# Side-chain swaps in a minibinder against spermine/spermidine acetyltransferase

The starting design was a 94-residue helical minibinder that rested three helices and a loop against a spermine/spermidine acetyltransferase from Acholeplasmataceae. All structures and binding effects here are model predictions, and experiments might show otherwise.

Target sequence: MEYIEIDKKHPPLEVLNLTLKDNQKAYLDPLPVMLKEYENKDQWKAFSIHLDDECHTTIGFAISGRHGNHNTWIEDLMIDKNYQGKGYGTEAIKHLITFLVDTYHIKHVYLSCCSTNTYAFNIYSKLGFKKTNRVNEYNEDILVYTVK

Starting binder: SLKGLSPAEQDEVLAAVAVKFFDRVLKAKEEEKPELRKEILKYVKENIKYMGLDFARPAIRLLKILGMSEEAEEVKGKLKKRFKELAEEAEKNQ

A model of the two together, with the target as the first chain:
Amino acid sequence: MEYIEIDKKHPPLEVLNLTLKDNQKAYLDPLPVMLKEYENKDQWKAFSIHLDDECHTTIGFAISGRHGNHNTWIEDLMIDKNYQGKGYGTEAIKHLITFLVDTYHIKHVYLSCCSTNTYAFNIYSKLGFKKTNRVNEYNEDILVYTVK
Amino acid sequence: SLKGLSPAEQDEVLAAVAVKFFDRVLKAKEEEKPELRKEILKYVKENIKYMGLDFARPAIRLLKILGMSEEAEEVKGKLKKRFKELAEEAEKNQ
């Protein structure tokens, strides 16, 4: 898969057209909301996610970055509903971990996941993310991955 | 209607309605926002007793996006208290 940094102020139409399943839409803010919140945050990068097919089909979106000097985060990751269940989310998370470690040299990668989001939680758990026993402001679990 | 639904189903229905408010917020003209703020705040306050993990995020985010930060903090405080109480009750019943 290819990962292309996007302009948060002028997102591509293909990114704006990404869609979650109806029962997943409560777990993430709409993309325009997230992009607006992060548009002036230089330590946070937004990526479009593409297949290696002839069309370079846009299948997902991610925001990841650094909060302060000691923590990196995958803030947002979505795979379009038509491309879920194919391992693309797992591959994207592995890429983002590598990107964060290479960019910021921090071994701990954090994310938040609602425990009712069983689709995402199963992916993170299988990758070796572990609960920190802390929750964010929405009472979502905070998980951590530690790079060896 | 929430009648006849489990707590988890109630939470999911409320979350689905809250998600639909995002489309209205994103499309709203400035003159429409004061009434939309009132409508969304009323919806969140009237349904906070049913709030679970699915409804919490979109409800709080809607309030924050509309500039209602004080109201969002109030909802977050109630949510934290509610989940703390539910966890304590579960321990007593084990």

Binder helix 1 laid V19, F22 and L26 along the target stretch from K25 to V33, while loop residues L53 and D54 met target T116. Helix 3 directed R57, R61 and K64 at the target's acidic D29, E37, E137 and E140. Helix 4 covered target E137 to N139 with K76, L79 and F83. Each mutant was compared with the parent sequence, meaning the best design up to that point.

1. K64Q replaced a helix 3 lysine that formed a salt bridge with target E137. Predicted binding was about the same, and the parent sequence was kept. The glutamine hydrogen-bonded to E137, which suggests that a neutral polar contact could stand in for the charge pair here.

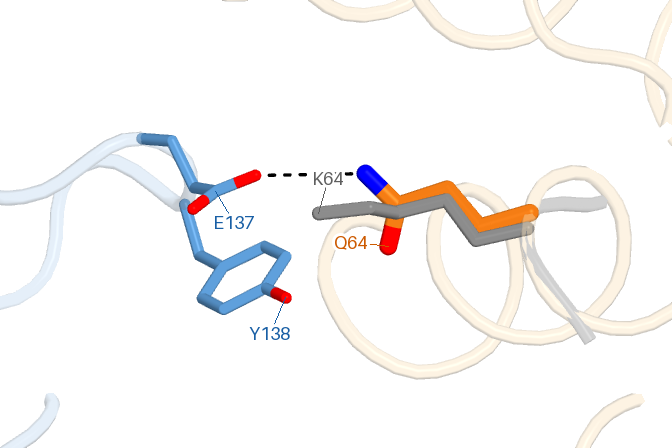
K64Q beside target E137 and Y138, with the old side chain in gray, the new one in orange and target residues in blue. Dashes in these pictures mark polar contacts in a single prediction; only those that persist from model to model count as bonds in the text.

2. L79M changed a helix 4 leucine that lay against target Y138. The modelled interface improved, and M79 joined the parent sequence. Methionine kept the Y138 contact; elsewhere, binder L26 reached target P30, and binder K76 stopped packing against E137 while keeping its salt bridge. The flexible, unbranched side chain may have settled more easily against the tyrosine ring.

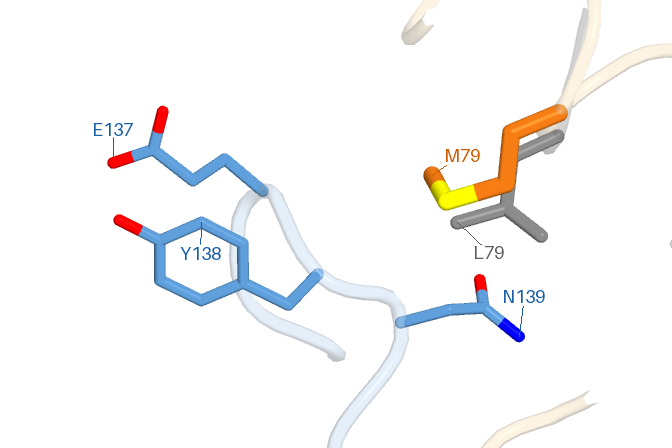
L79M with target E137, Y138 and N139.

3. R61E reversed the charge of a helix 3 arginine that formed salt bridges with target D29 and E37 and leaned on D29 and Y138. The swap was predicted to weaken binding greatly and was dropped. The mutant could not be placed reliably on the target, probably because a carboxylate between two acidic residues turned attraction into repulsion.

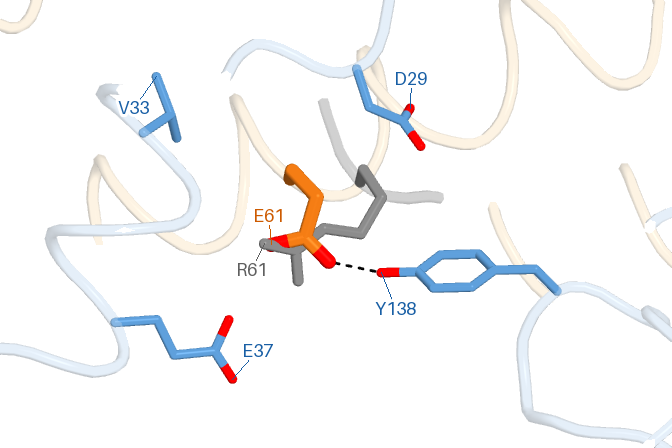
R61E with target D29, V33, E37 and Y138.

4. L26Q put an amide in place of the helix 1 leucine touching target P30 and V33. The modelled interface deteriorated sharply, so leucine stayed. No trustworthy bound arrangement emerged. Proline and valine offer a nonpolar surface, which would likely do little to repay a glutamine for the water it lost on burial.

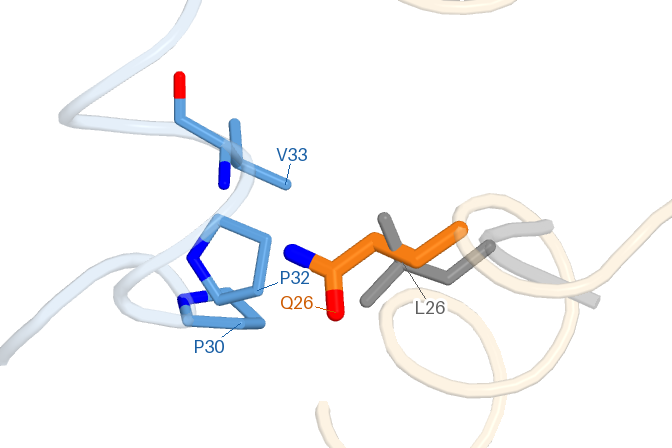
L26Q laid onto the parent's pose, with target P30, P32 and V33.

5. F83S removed the helix 4 aromatic ring that rested on target N139. Predicted binding became much weaker, and the swap was discarded. Serine hydrogen-bonded to N139, while binder L26 gained contact with target P32 and binder M79 with N139. These additions apparently could not replace the broad packing surface of phenylalanine.

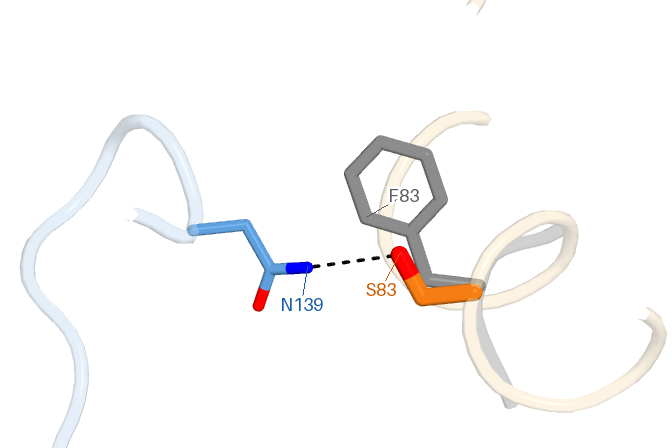
F83S with target N139.

6. V19Y enlarged the helix 1 valine that sat against target K25 and A26. A large deterioration of the modelled interface left the parent sequence unchanged. Tyrosine touched target K25 and P30 and hydrogen-bonded to the L28 backbone, but lost A26. Binder F22 gained target V33, binder L26 traded P30 for P32, and binder R57 lost Y27. The bulky ring may have nudged helix 1 out of a better seating.

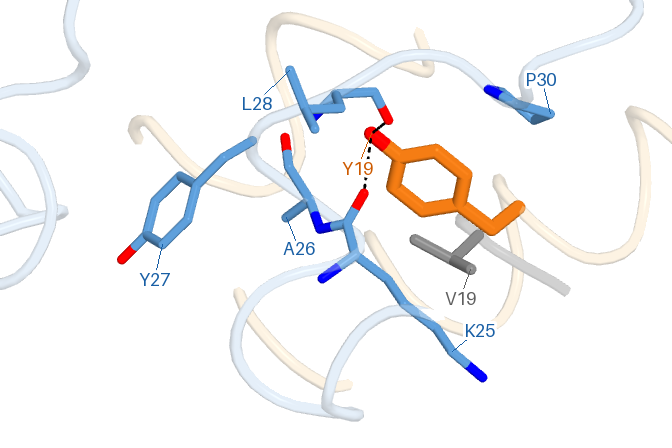
V19Y with target K25, A26, Y27, L28 and P30.

7. F83P introduced proline where the binder's phenylalanine met target N139. This was predicted to weaken binding severely, and F83 was retained. The mutant had no dependable placement on the target. Proline lacks both the aromatic surface and a backbone NH, so it may have disturbed helix 4 as well as giving up the packing that serine had also lost.

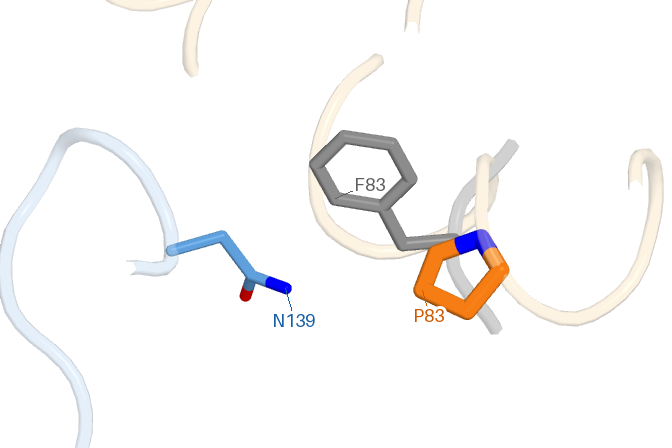
F83P laid onto the parent's pose, with target N139.

8. L53P introduced proline at the loop leucine that touched target C114, T116 and N139. The swap was predicted to strengthen binding and was carried forward with M79. Proline touched only T116; binder M79 gained N139, and binder R57 lost target Y27. The contacts alone do not explain the gain, but proline may have stiffened the loop in a shape suited to binding.

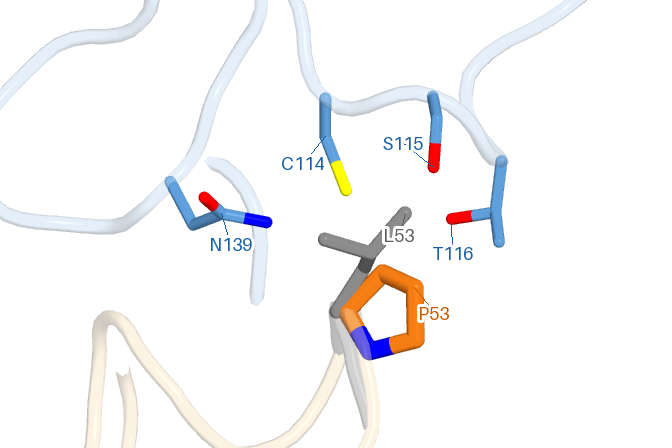
L53P with target C114, S115, T116 and N139.

9. V19I added a carbon to the binder valine lying on target K25 and A26. The modelled interface deteriorated greatly, and valine was kept. Isoleucine held both contacts, but binder L26 no longer packed against target P30, nor binder D54 against T116. Together with the tyrosine result, this hints that the site had little spare room, though so large an effect is hard to explain from the contacts.

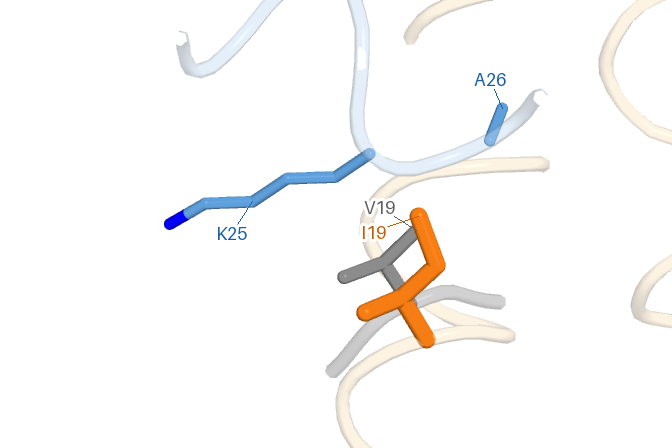
V19I with target K25 and A26.

10. R61I placed a hydrophobic side chain where the binder's arginine paired with target D29 and E37 and touched Y138. Binding was predicted to be far weaker, so the parent sequence stood. Isoleucine still lay against D29 and Y138, but both salt bridges were gone, as was the packing of binder L26 on target V33 and binder D54 on T116. Binder P58 newly touched target A26, and binder K64 hydrogen-bonded to Y138. Packing at position 61 seemed to be no substitute for positive charge.

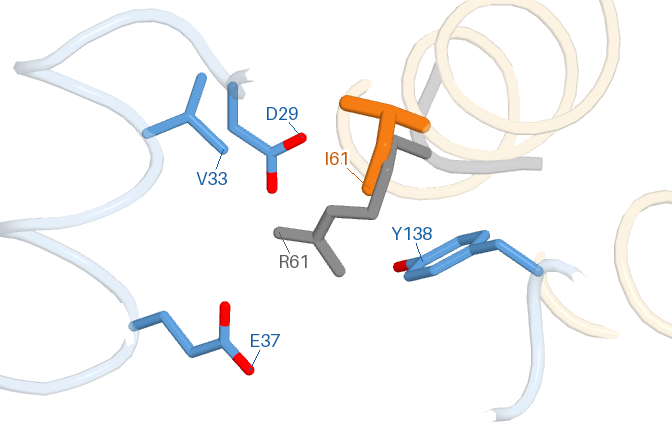
R61I with target D29, V33, E37 and Y138.

11. R61E was tried again, now in the parent sequence carrying P53, replacing the arginine that bridged target D29 and E37. Once more the modelled interface deteriorated badly, and the swap was not kept. No reliable complex was obtained, consistent with charge repulsion that the altered loop could not offset.

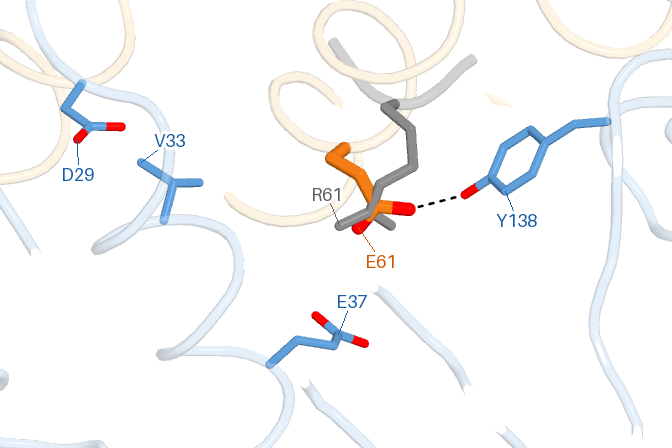
R61E in the P53 parent, with target D29, V33, E37 and Y138.

12. R61F set an aromatic ring in place of the same arginine, next to target D29, E37 and Y138. Predicted binding fell steeply, and R61 remained. The bound position was too uncertain to assign contacts. A phenyl ring can pack against tyrosine, but it presumably left the two carboxylates without a partner.

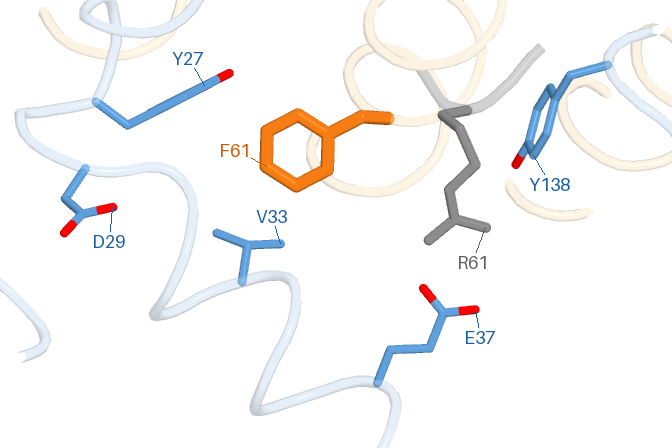
R61F with target Y27, D29, V33, E37 and Y138.

13. R57K exchanged one positive side chain for another on helix 3, where arginine formed salt bridges with target D29 and E140 and lay against Y138. The swap was predicted to weaken binding greatly and was set aside. Lysine packed against Y138 and E140 and kept the E140 salt bridge, but lost the one to D29. Arginine's wide guanidinium group probably spanned the two acids in a way that a single amino group could not.

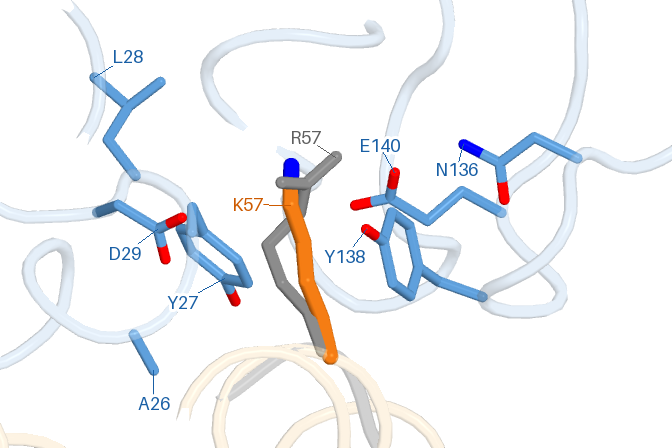
R57K with nearby target residues, including Y27, D29, Y138 and E140.

14. D54N neutralized the loop aspartate that touched and hydrogen-bonded to target T116. The modelled interface improved, and N54 entered the parent sequence. Asparagine kept both interactions with T116 and added a hydrogen bond to target Y27. Its amide can donate as well as accept hydrogen bonds, and shedding a negative charge may also have helped against this acidic face.

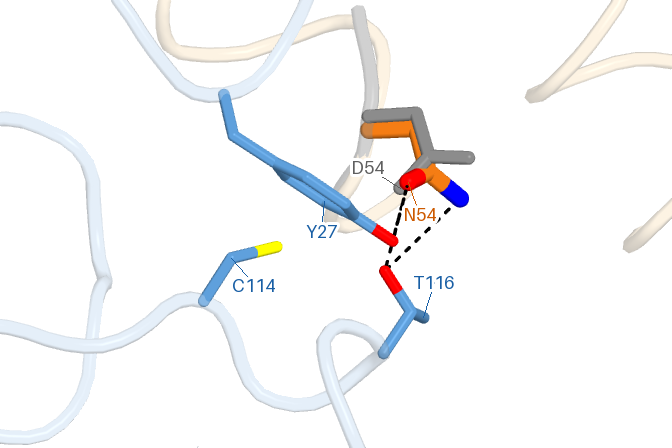
D54N with target Y27, C114 and T116.

15. R57N put a short, neutral amide in place of the binder arginine that linked target D29 and E140 beside Y138. Predicted binding weakened greatly, and arginine was retained. The mutant could not be positioned with any certainty. Asparagine likely lacked both the reach and the charge to engage the two acids.

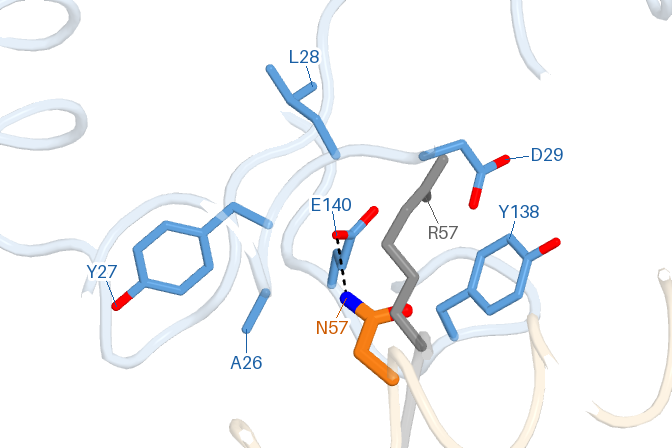
R57N with nearby target residues, including Y27, D29, Y138 and E140.

The best design combined L53P, D54N and L79M. Its interface was modelled with confidence and was greatly improved over that of the starting design.

Final binder: SLKGLSPAEQDEVLAAVAVKFFDRVLKAKEEEKPELRKEILKYVKENIKYMGPNFARPAIRLLKILGMSEEAEEVKGKMKKRFKELAEEAEKNQ

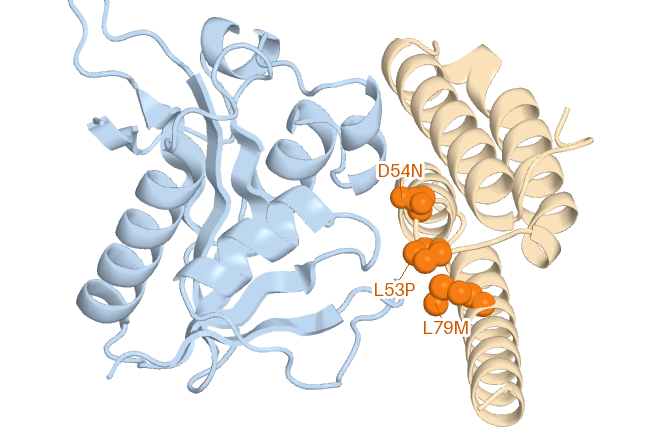
The final complex, with the target in pale blue, the binder in pale orange and the side chains changed by L53P, D54N and L79M as orange spheres.

## What the target wants from a binder

The predictions favored two arginines on binder helix 3: R57 spanning target D29 and E140, and R61 spanning D29 and E37, both resting against Y138. Every replacement tried at either position fared far worse, even lysine at 57. Binder position 64 was more tolerant, with glutamine serving about as well as lysine against target E137.

Around these charges, the models preferred closely fitted nonpolar side chains: a small valine at binder position 19 against target K25 and A26, leucine at 26 against P30 and V33, methionine at 79 against Y138 and N139, and phenylalanine at 83 against N139. In the binder loop they favored proline at 53 and a neutral amide at 54 that hydrogen-bonded to target Y27 and T116.

The predictions argued against losing either arginine, adding bulk at 19, making 26 polar, or putting serine or proline at 83. A new hydrogen bond accompanied a predicted gain at 54, where existing contacts were preserved, but was not enough at 19 or 83, where the original packing was altered.